Engineer: The target is an (S)-ureidoglycine aminohydrolase cupin domain-containing protein from Flavobacteriales: MEVIKLSYPENDCYLKYIIQKQEKGIAVDCGSVVLKKGQKLDFKTLDSHEISYLISGKLKVFTKDGNEKIMNAGDLIYLNKDEIRKTETLEKSEILFFLFKED

The starting design is an 82-residue minibinder: NLVERIKELINAKVEKLGGERVSPEQKEEIRQLIEEVSRMIKEARERGEISEDDYNNAEMYRGSLKYMVEESSISFYLKFFR

This is the structural model for those sequences.
């Protein structure tokens, strides 16, 4: 059992891993992201399922079929493995993410 | 534009690594790329050639290079950017 204080990437780094574990055939990554207004993460799939919590800020999230959704502080997003998404940052945002998959 | 050029440089470097781990020699190559990208951003900003959004995106990609060196790994870049 570990208790770890949430921290954010410093300086120019946008992403920081906090917890990386592999046990009983499951890999788990947990970390934080800081995005500045106007920053964009292009359409991308992940080989992991994802849950992300928007701690602060505001994001616009796009699906492959052209739908757009707004995430506000306090919102969660769930993405299945291989689901494609694009993100645009409407306000400086702080995100806690969790990735998990069978290894 | 600046952001796309930076992305092209990073992607070309990443393709040449041949794996997800970053050796000490490869770290030095990435440090040299960080310096090149830093110069590109500085010059573009001094000329007033980029928007605040483009500057912030360029800085994000430069930050990813710094993280590669810090973590001795490009796996996060392959996962989240490429």
């Amino acid at each position: 059992m570990e208790v770890i204080k949430l921290s954010y990437p410093e300086n120019d780094c946008y992403l920081k891993y906090i917890i990386q574990k592999q046990e009983k055939g499951i890999a788990v990554d947990c970390g934080s992201v800081v995005l500045k207004k106007g920053q964009k993460l292009d359409f991308k799939t992940l080989d992991s399922h994802e849950i992300s919590y928007l701690i602060s800020g505001k994001l616009k999230v796009f699906t492959k079929d052209g739908n757009e959704k707004i995430m506000n502080a306090g919102d969660l997003i769930y993405l299945n493995k291989d689901e494609i998404r694009k993100t645009e940052t409407l306000e400086k945002s702080e995100i806690l993410f969790f990735l998990f998959k069978e290894d | 534009n600046l952001v796309e050029r930076i992305k092209e440089l990073i992607n070309a470097k990443v393709e040449k690594l041949g794996g997800e781990r970053v050796s000490p020699e490869q770290k030095e190559e990435i440090r040299q790329l960080i310096e090149e990208v830093s110069r590109m951003i500085k010059e573009a900003r001094e000329r007033g050639e980029i928007s605040e959004d483009d500057y912030n995106n360029a800085e994000m990609y430069r930050g990813s290079l710094k993280y590669m060196v810090e973590e001795s790994s490009i796996s996060f870049y392959l996962k989240f950017f490429r």

Where do they meet?

Analyst: Mainly the binder's third and fourth helices lie against target strands carrying Leu15, Tyr17, Asp29, Gly38 to Leu41 and Leu99, and loops carrying Asp12 to Tyr14 and Lys44 to Ser48. All structures and outcomes here are predictions, with no experiment behind them.

Engineer: What happens on mutating the binder's lysine 79 to asparagine?

Analyst: Lys79, in helix 4, forms a salt bridge with target Asp29 and rests against Leu99. The mutation ranks worse and is dropped. No reliable pose emerges, but a short, neutral side chain presumably cannot replace that charge pairing.

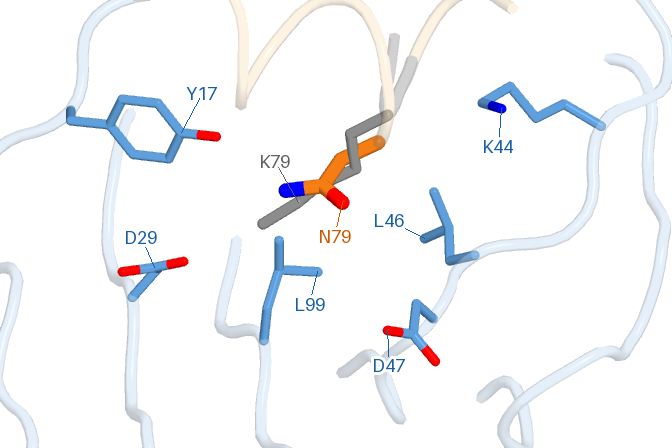
Lysine 79 to asparagine near target Asp29 and Leu99, with the old side chain gray, the new one orange and target residues blue. These views use one predicted model apiece and draw its polar contacts as dashes; the text goes by what most predictions agree on, which may be fewer bonds.

Engineer: And aspartate 53 to histidine with phenylalanine 80 to tyrosine?

Analyst: Asp53, in helix 3, touches target Gly38, while Phe80, in helix 4, sits among target Leu15, Leu46, Phe97 and Leu99. Predicted affinity falls sharply, and the binder's placement becomes uncertain. A hydroxyl may suit that greasy patch poorly, though either mutation could be responsible.

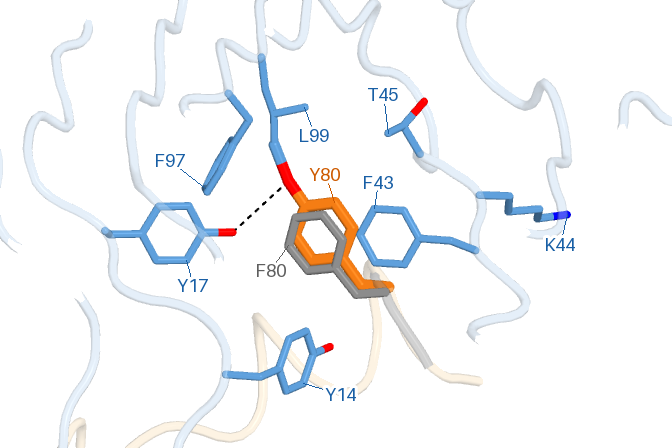
Phenylalanine 80 to tyrosine near target Tyr17, Phe97 and Leu99.

Engineer: What about glutamate 59 to arginine, phenylalanine 76 to asparagine and phenylalanine 81 to leucine?

Analyst: Glu59, in helix 3, lies near the target's like-charged Asp12. In helix 4, Phe76 meets target Tyr17, and Phe81 meets target Tyr14 and Leu41. This round ranks worse, without a dependable structure. Lost aromatic packing might outweigh any relief of repulsion.

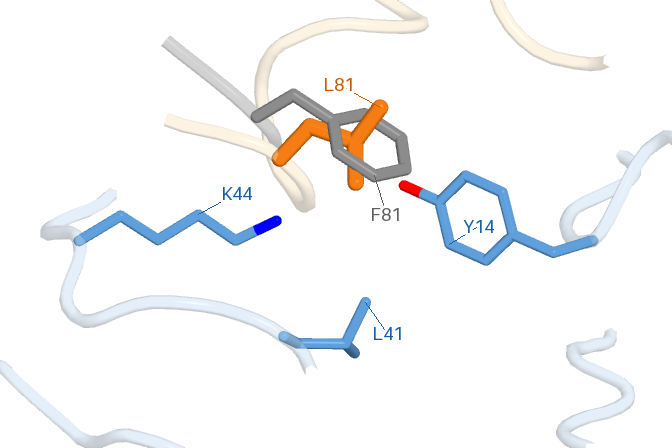
Phenylalanine 81 to leucine near target Tyr14, Leu41 and Lys44.

Engineer: Methionine 60 to asparagine with phenylalanine 80 to tryptophan?

Analyst: Met60, in helix 3, lies across target Tyr14, Gln39 and Leu41, and Phe80 occupies the target's leucine-rich patch. The calculation disfavors the pair and leaves the pose unresolved. Asparagine may be too polar, or tryptophan too large.

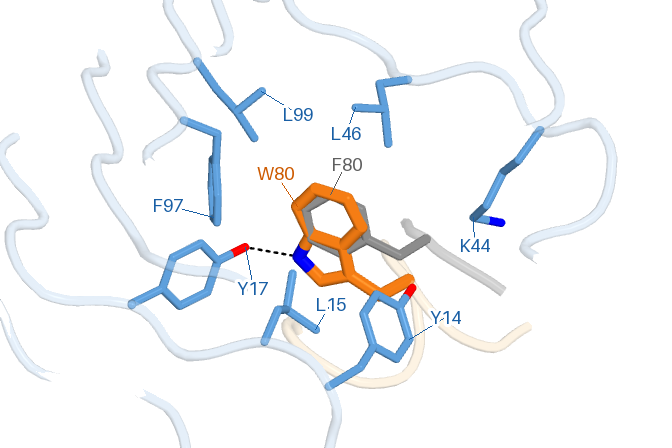
Phenylalanine 80 to tryptophan near target Leu15, Leu46 and Leu99.

Engineer: Lysine 7 to histidine with asparagine 56 to aspartate?

Analyst: Lys7, in helix 1, pairs with target Asp42. Asn56, in helix 3, touches target Lys36 and Gln39 and hydrogen-bonds to the target's Lys37 backbone. The variant is predicted to bind much more weakly. Its contacts are uncertain, but histidine is mostly uncharged and aspartate lacks the amide's hydrogen-bond donor, so both links could suffer.

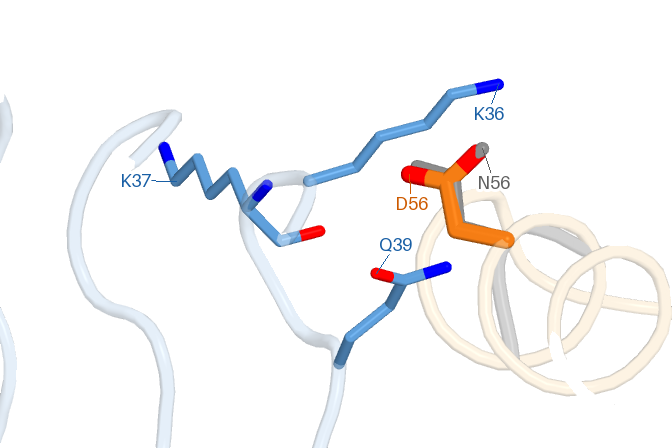
Asparagine 56 to aspartate, overlaid on the earlier pose near target Lys36, Lys37 and Gln39.

Engineer: How does asparagine 57 to tyrosine fare?

Analyst: Asn57, in helix 3, hydrogen-bonds to the target backbone at Gly38 and Lys40 and leans on Gln39 between them. Tyrosine ranks far worse, with no clear docking. A bulky ring probably cannot reproduce the small amide's bonding geometry.

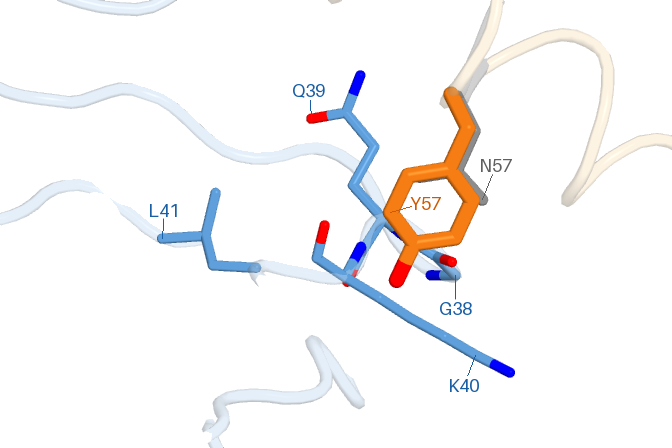
Asparagine 57 to tyrosine, overlaid on the earlier pose near target Gly38, Gln39 and Lys40.

Engineer: And phenylalanine 81 to leucine alone?

Analyst: Phe81 contacts target Tyr14 and Leu41. Predicted affinity rises, making this the best design so far. Leu81 keeps only the contact with target Tyr14, so the contacts do not explain the gain. The earlier triple mutation evidently hid a useful change.

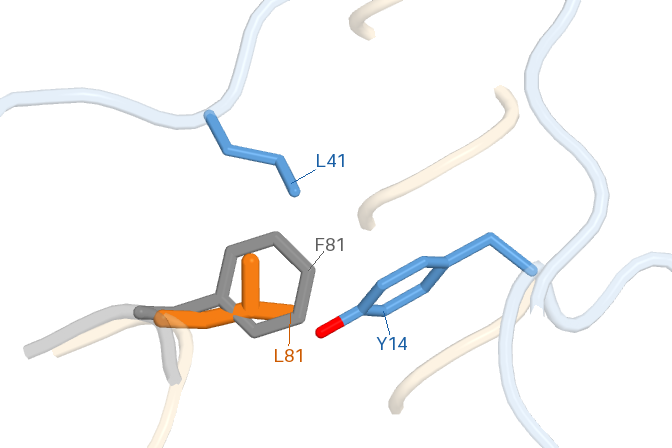
Phenylalanine 81 to leucine beside target Tyr14 and Leu41.

Engineer: On that design, what about lysine 16 to glutamate, leucine 78 to arginine and lysine 79 to arginine?

Analyst: The binder's Lys16, in helix 1, has no lasting target contact. Leu78, in helix 4, bonds through its backbone to target Lys44, and Lys79 pairs with target Asp29. The combination ranks better, and all three carry forward. Glu16 remains uninvolved and Arg78 keeps the backbone bond. Arg79 forms salt bridges with target Asp29 and Asp47 and hydrogen bonds with target Tyr17 and Ser48. Its broad guanidinium group plausibly suits this polar cluster, though the round does not isolate it.

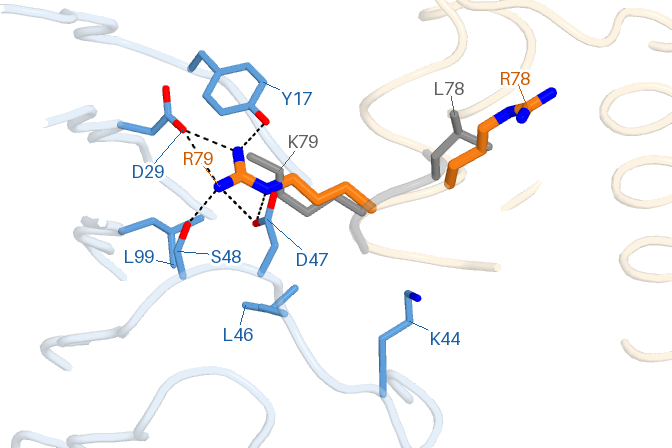
Lysine 79 to arginine and leucine 78 to arginine near target Asp29, Lys44 and Asp47.

Engineer: Valine 37 to isoleucine, arginine 78 to methionine and arginine 79 to lysine?

Analyst: Val37, in helix 2, makes no consistent target contact, while the arginines hold the bonds just described. This is expected to hurt badly, and no trustworthy pose results. Losing the Arg79 network is a plausible cause, but the other mutations may contribute.

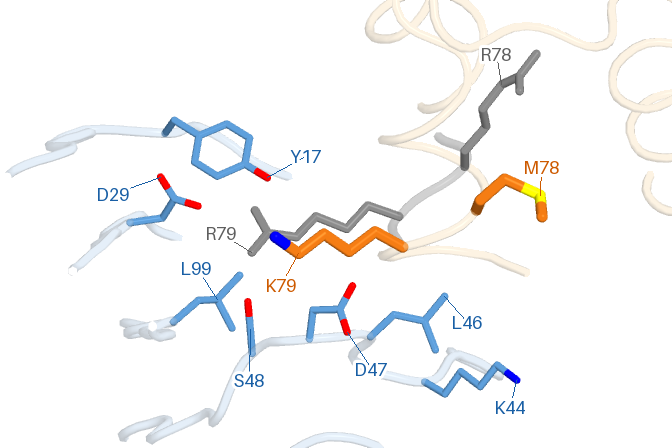
Arginine 79 to lysine and arginine 78 to methionine near target Asp29, Lys44 and Asp47.

Engineer: What does asparagine 57 to arginine do?

Analyst: Asn57 grips the target backbone at Gly38 and Lys40. Predicted affinity falls steeply, leaving the arrangement unclear. As with tyrosine, the replacement seems too long for this close approach.

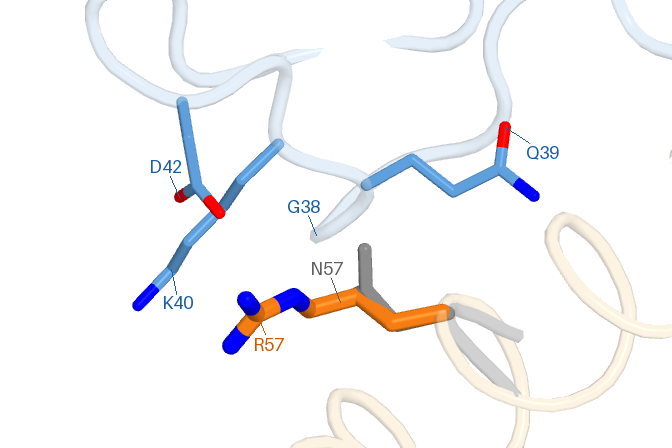
Asparagine 57 to arginine, overlaid on the earlier pose near target Gly38, Lys40 and Asp42.

Engineer: Glycine 63 to arginine?

Analyst: Gly63, in helix 3, just grazes target Asp12 and Cys13. Arginine is strongly disfavored by the calculation, with no convincing complex. Despite the nearby negative charge, there may be no room for it.

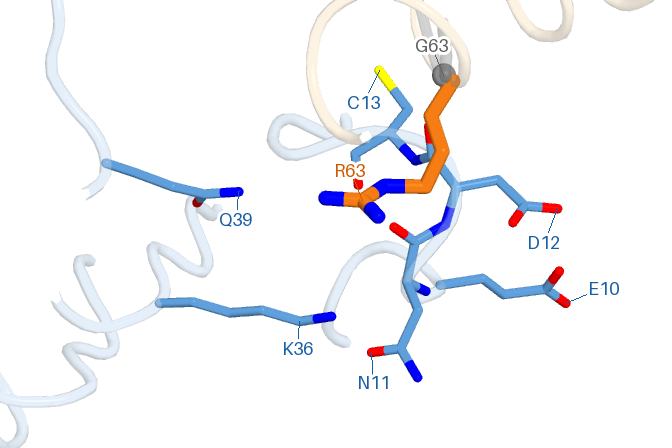
Glycine 63 to arginine, overlaid on the earlier pose near target Asp12 and Cys13.

Engineer: Methionine 60 to asparagine with glycine 63 to tryptophan?

Analyst: Met60 covers target Tyr14, Gln39 and Leu41, and Gly63 skims the target's Asp12 loop. The pair ranks far worse and cannot be placed reliably. Lost packing, crowding or both could explain it.

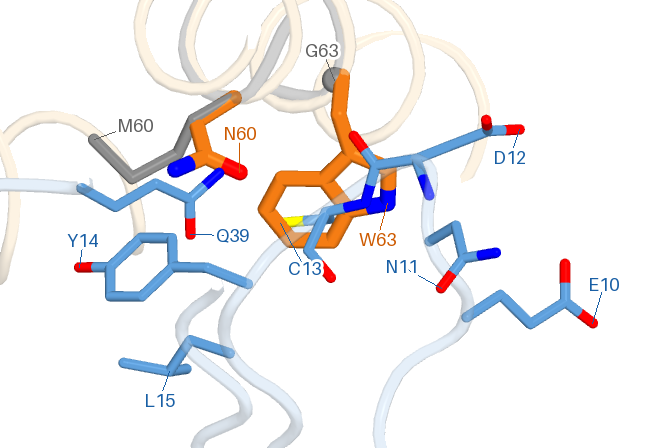
Methionine 60 to asparagine and glycine 63 to tryptophan, overlaid on the earlier pose near target Asp12, Tyr14 and Gln39.

Engineer: Glycine 63 to leucine with serine 64 to lysine?

Analyst: Both helix 3 residues brush target Cys13, and Gly63 also approaches target Asp12. Binding is predicted to be far weaker, with the pose in doubt. Every larger residue tried at 63 accompanies a loss, suggesting tight clearance, although only arginine is tested alone.

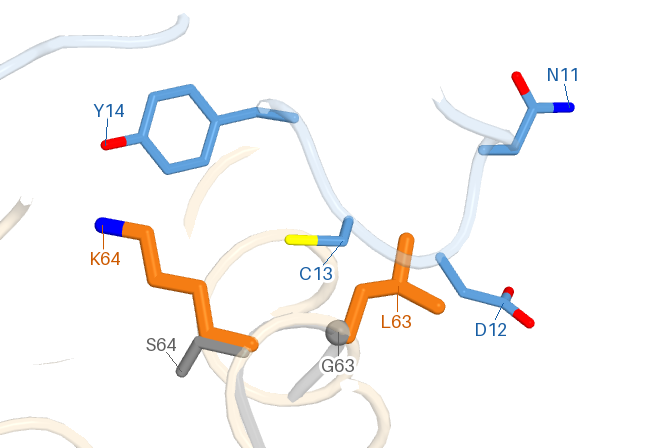
Glycine 63 to leucine and serine 64 to lysine, overlaid on the earlier pose near target Asp12 and Cys13.

Engineer: How about phenylalanine 80 to methionine?

Analyst: In the best design so far, Phe80 nestles among target Leu15, Tyr17, Leu46 and Leu99. Predicted affinity falls a long way. Met80 reaches only target Leu15, and Arg79 loses its bond to target Tyr17. The binder's Tyr67 gains contacts with both those target residues, apparently without compensating. A flexible chain probably fills the patch less well than the ring.

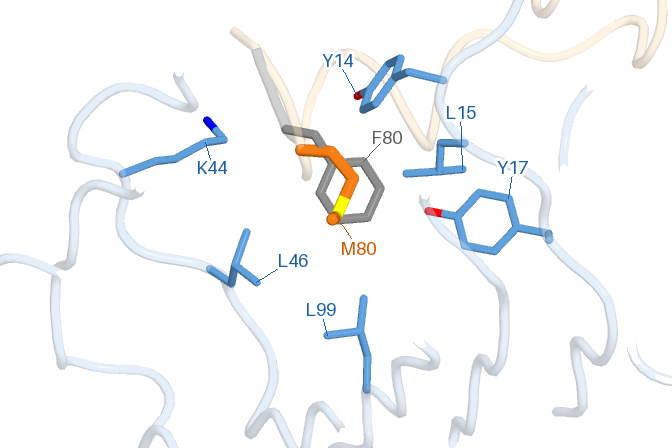
Phenylalanine 80 to methionine near target Leu15, Tyr17, Leu46 and Leu99.

Engineer: Serine 64 to threonine with arginine 79 to lysine?

Analyst: Ser64 lightly contacts target Cys13, while Arg79 links target Tyr17, Asp29, Asp47 and Ser48. The round ranks worse. Thr64 packs against target Tyr14, but Lys79 retains only target Asp29, and the binder's Arg82 loses its backbone bond to target Lys44. This again suggests a preference for arginine at 79.

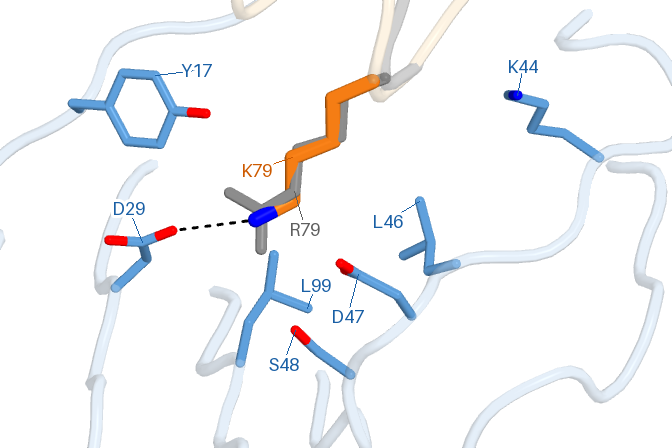
Arginine 79 to lysine near target Tyr17, Asp29, Asp47 and Ser48.

Engineer: And glutamate 15 to aspartate with serine 75 to glutamate?

Analyst: Neither Glu15, in helix 1, nor Ser75, in helix 4, touches the target consistently. The calculation favors the pair, and both are kept. Asp15 stays uninvolved, while Glu75 lies against target Tyr17 and hydrogen-bonds to it. That may outweigh Arg78 losing its backbone bond to target Lys44, though neither mutation is tested alone.

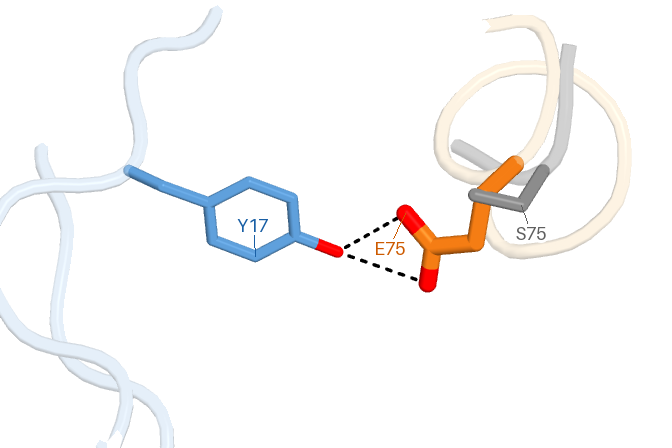
Serine 75 to glutamate beside target Tyr17.

Engineer: Which design is best overall?

Analyst: That one, carrying Asp15, Glu16, Glu75, Arg78, Arg79 and Leu81. It ranks far better than the start and has a confidently predicted interface: NLVERIKELINAKVDELGGERVSPEQKEEIRQLIEEVSRMIKEARERGEISEDDYNNAEMYRGSLKYMVEESSIEFYRRFLR

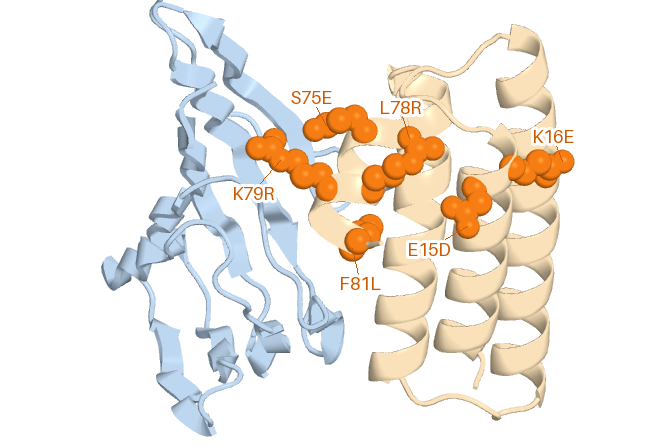
The final complex, with the target pale blue, the binder pale orange and side chains that differ from the start as orange spheres.

Engineer: What does this target want from a binder?

Analyst: On helix 3, the predictions favor a small amide at 57 against the target's Gly38 to Lys40 backbone, and glycine at 63 beside its Asp12 loop. On helix 4, they favor phenylalanine at 80 in the hydrophobic patch and leucine at 81 against target Tyr14.

With support only from combined mutations, they also favor Arg79 between the target's aspartates, Glu75 beside target Tyr17, and keeping the binder's hydrophobic Met60, hydrogen-bonding Asn56 and charged Lys7. They disfavor bulk at 57 or 63, a short neutral residue at 79, and trading the plain aromatic ring at 80 for a flexible chain or, less certainly, a larger or more polar ring.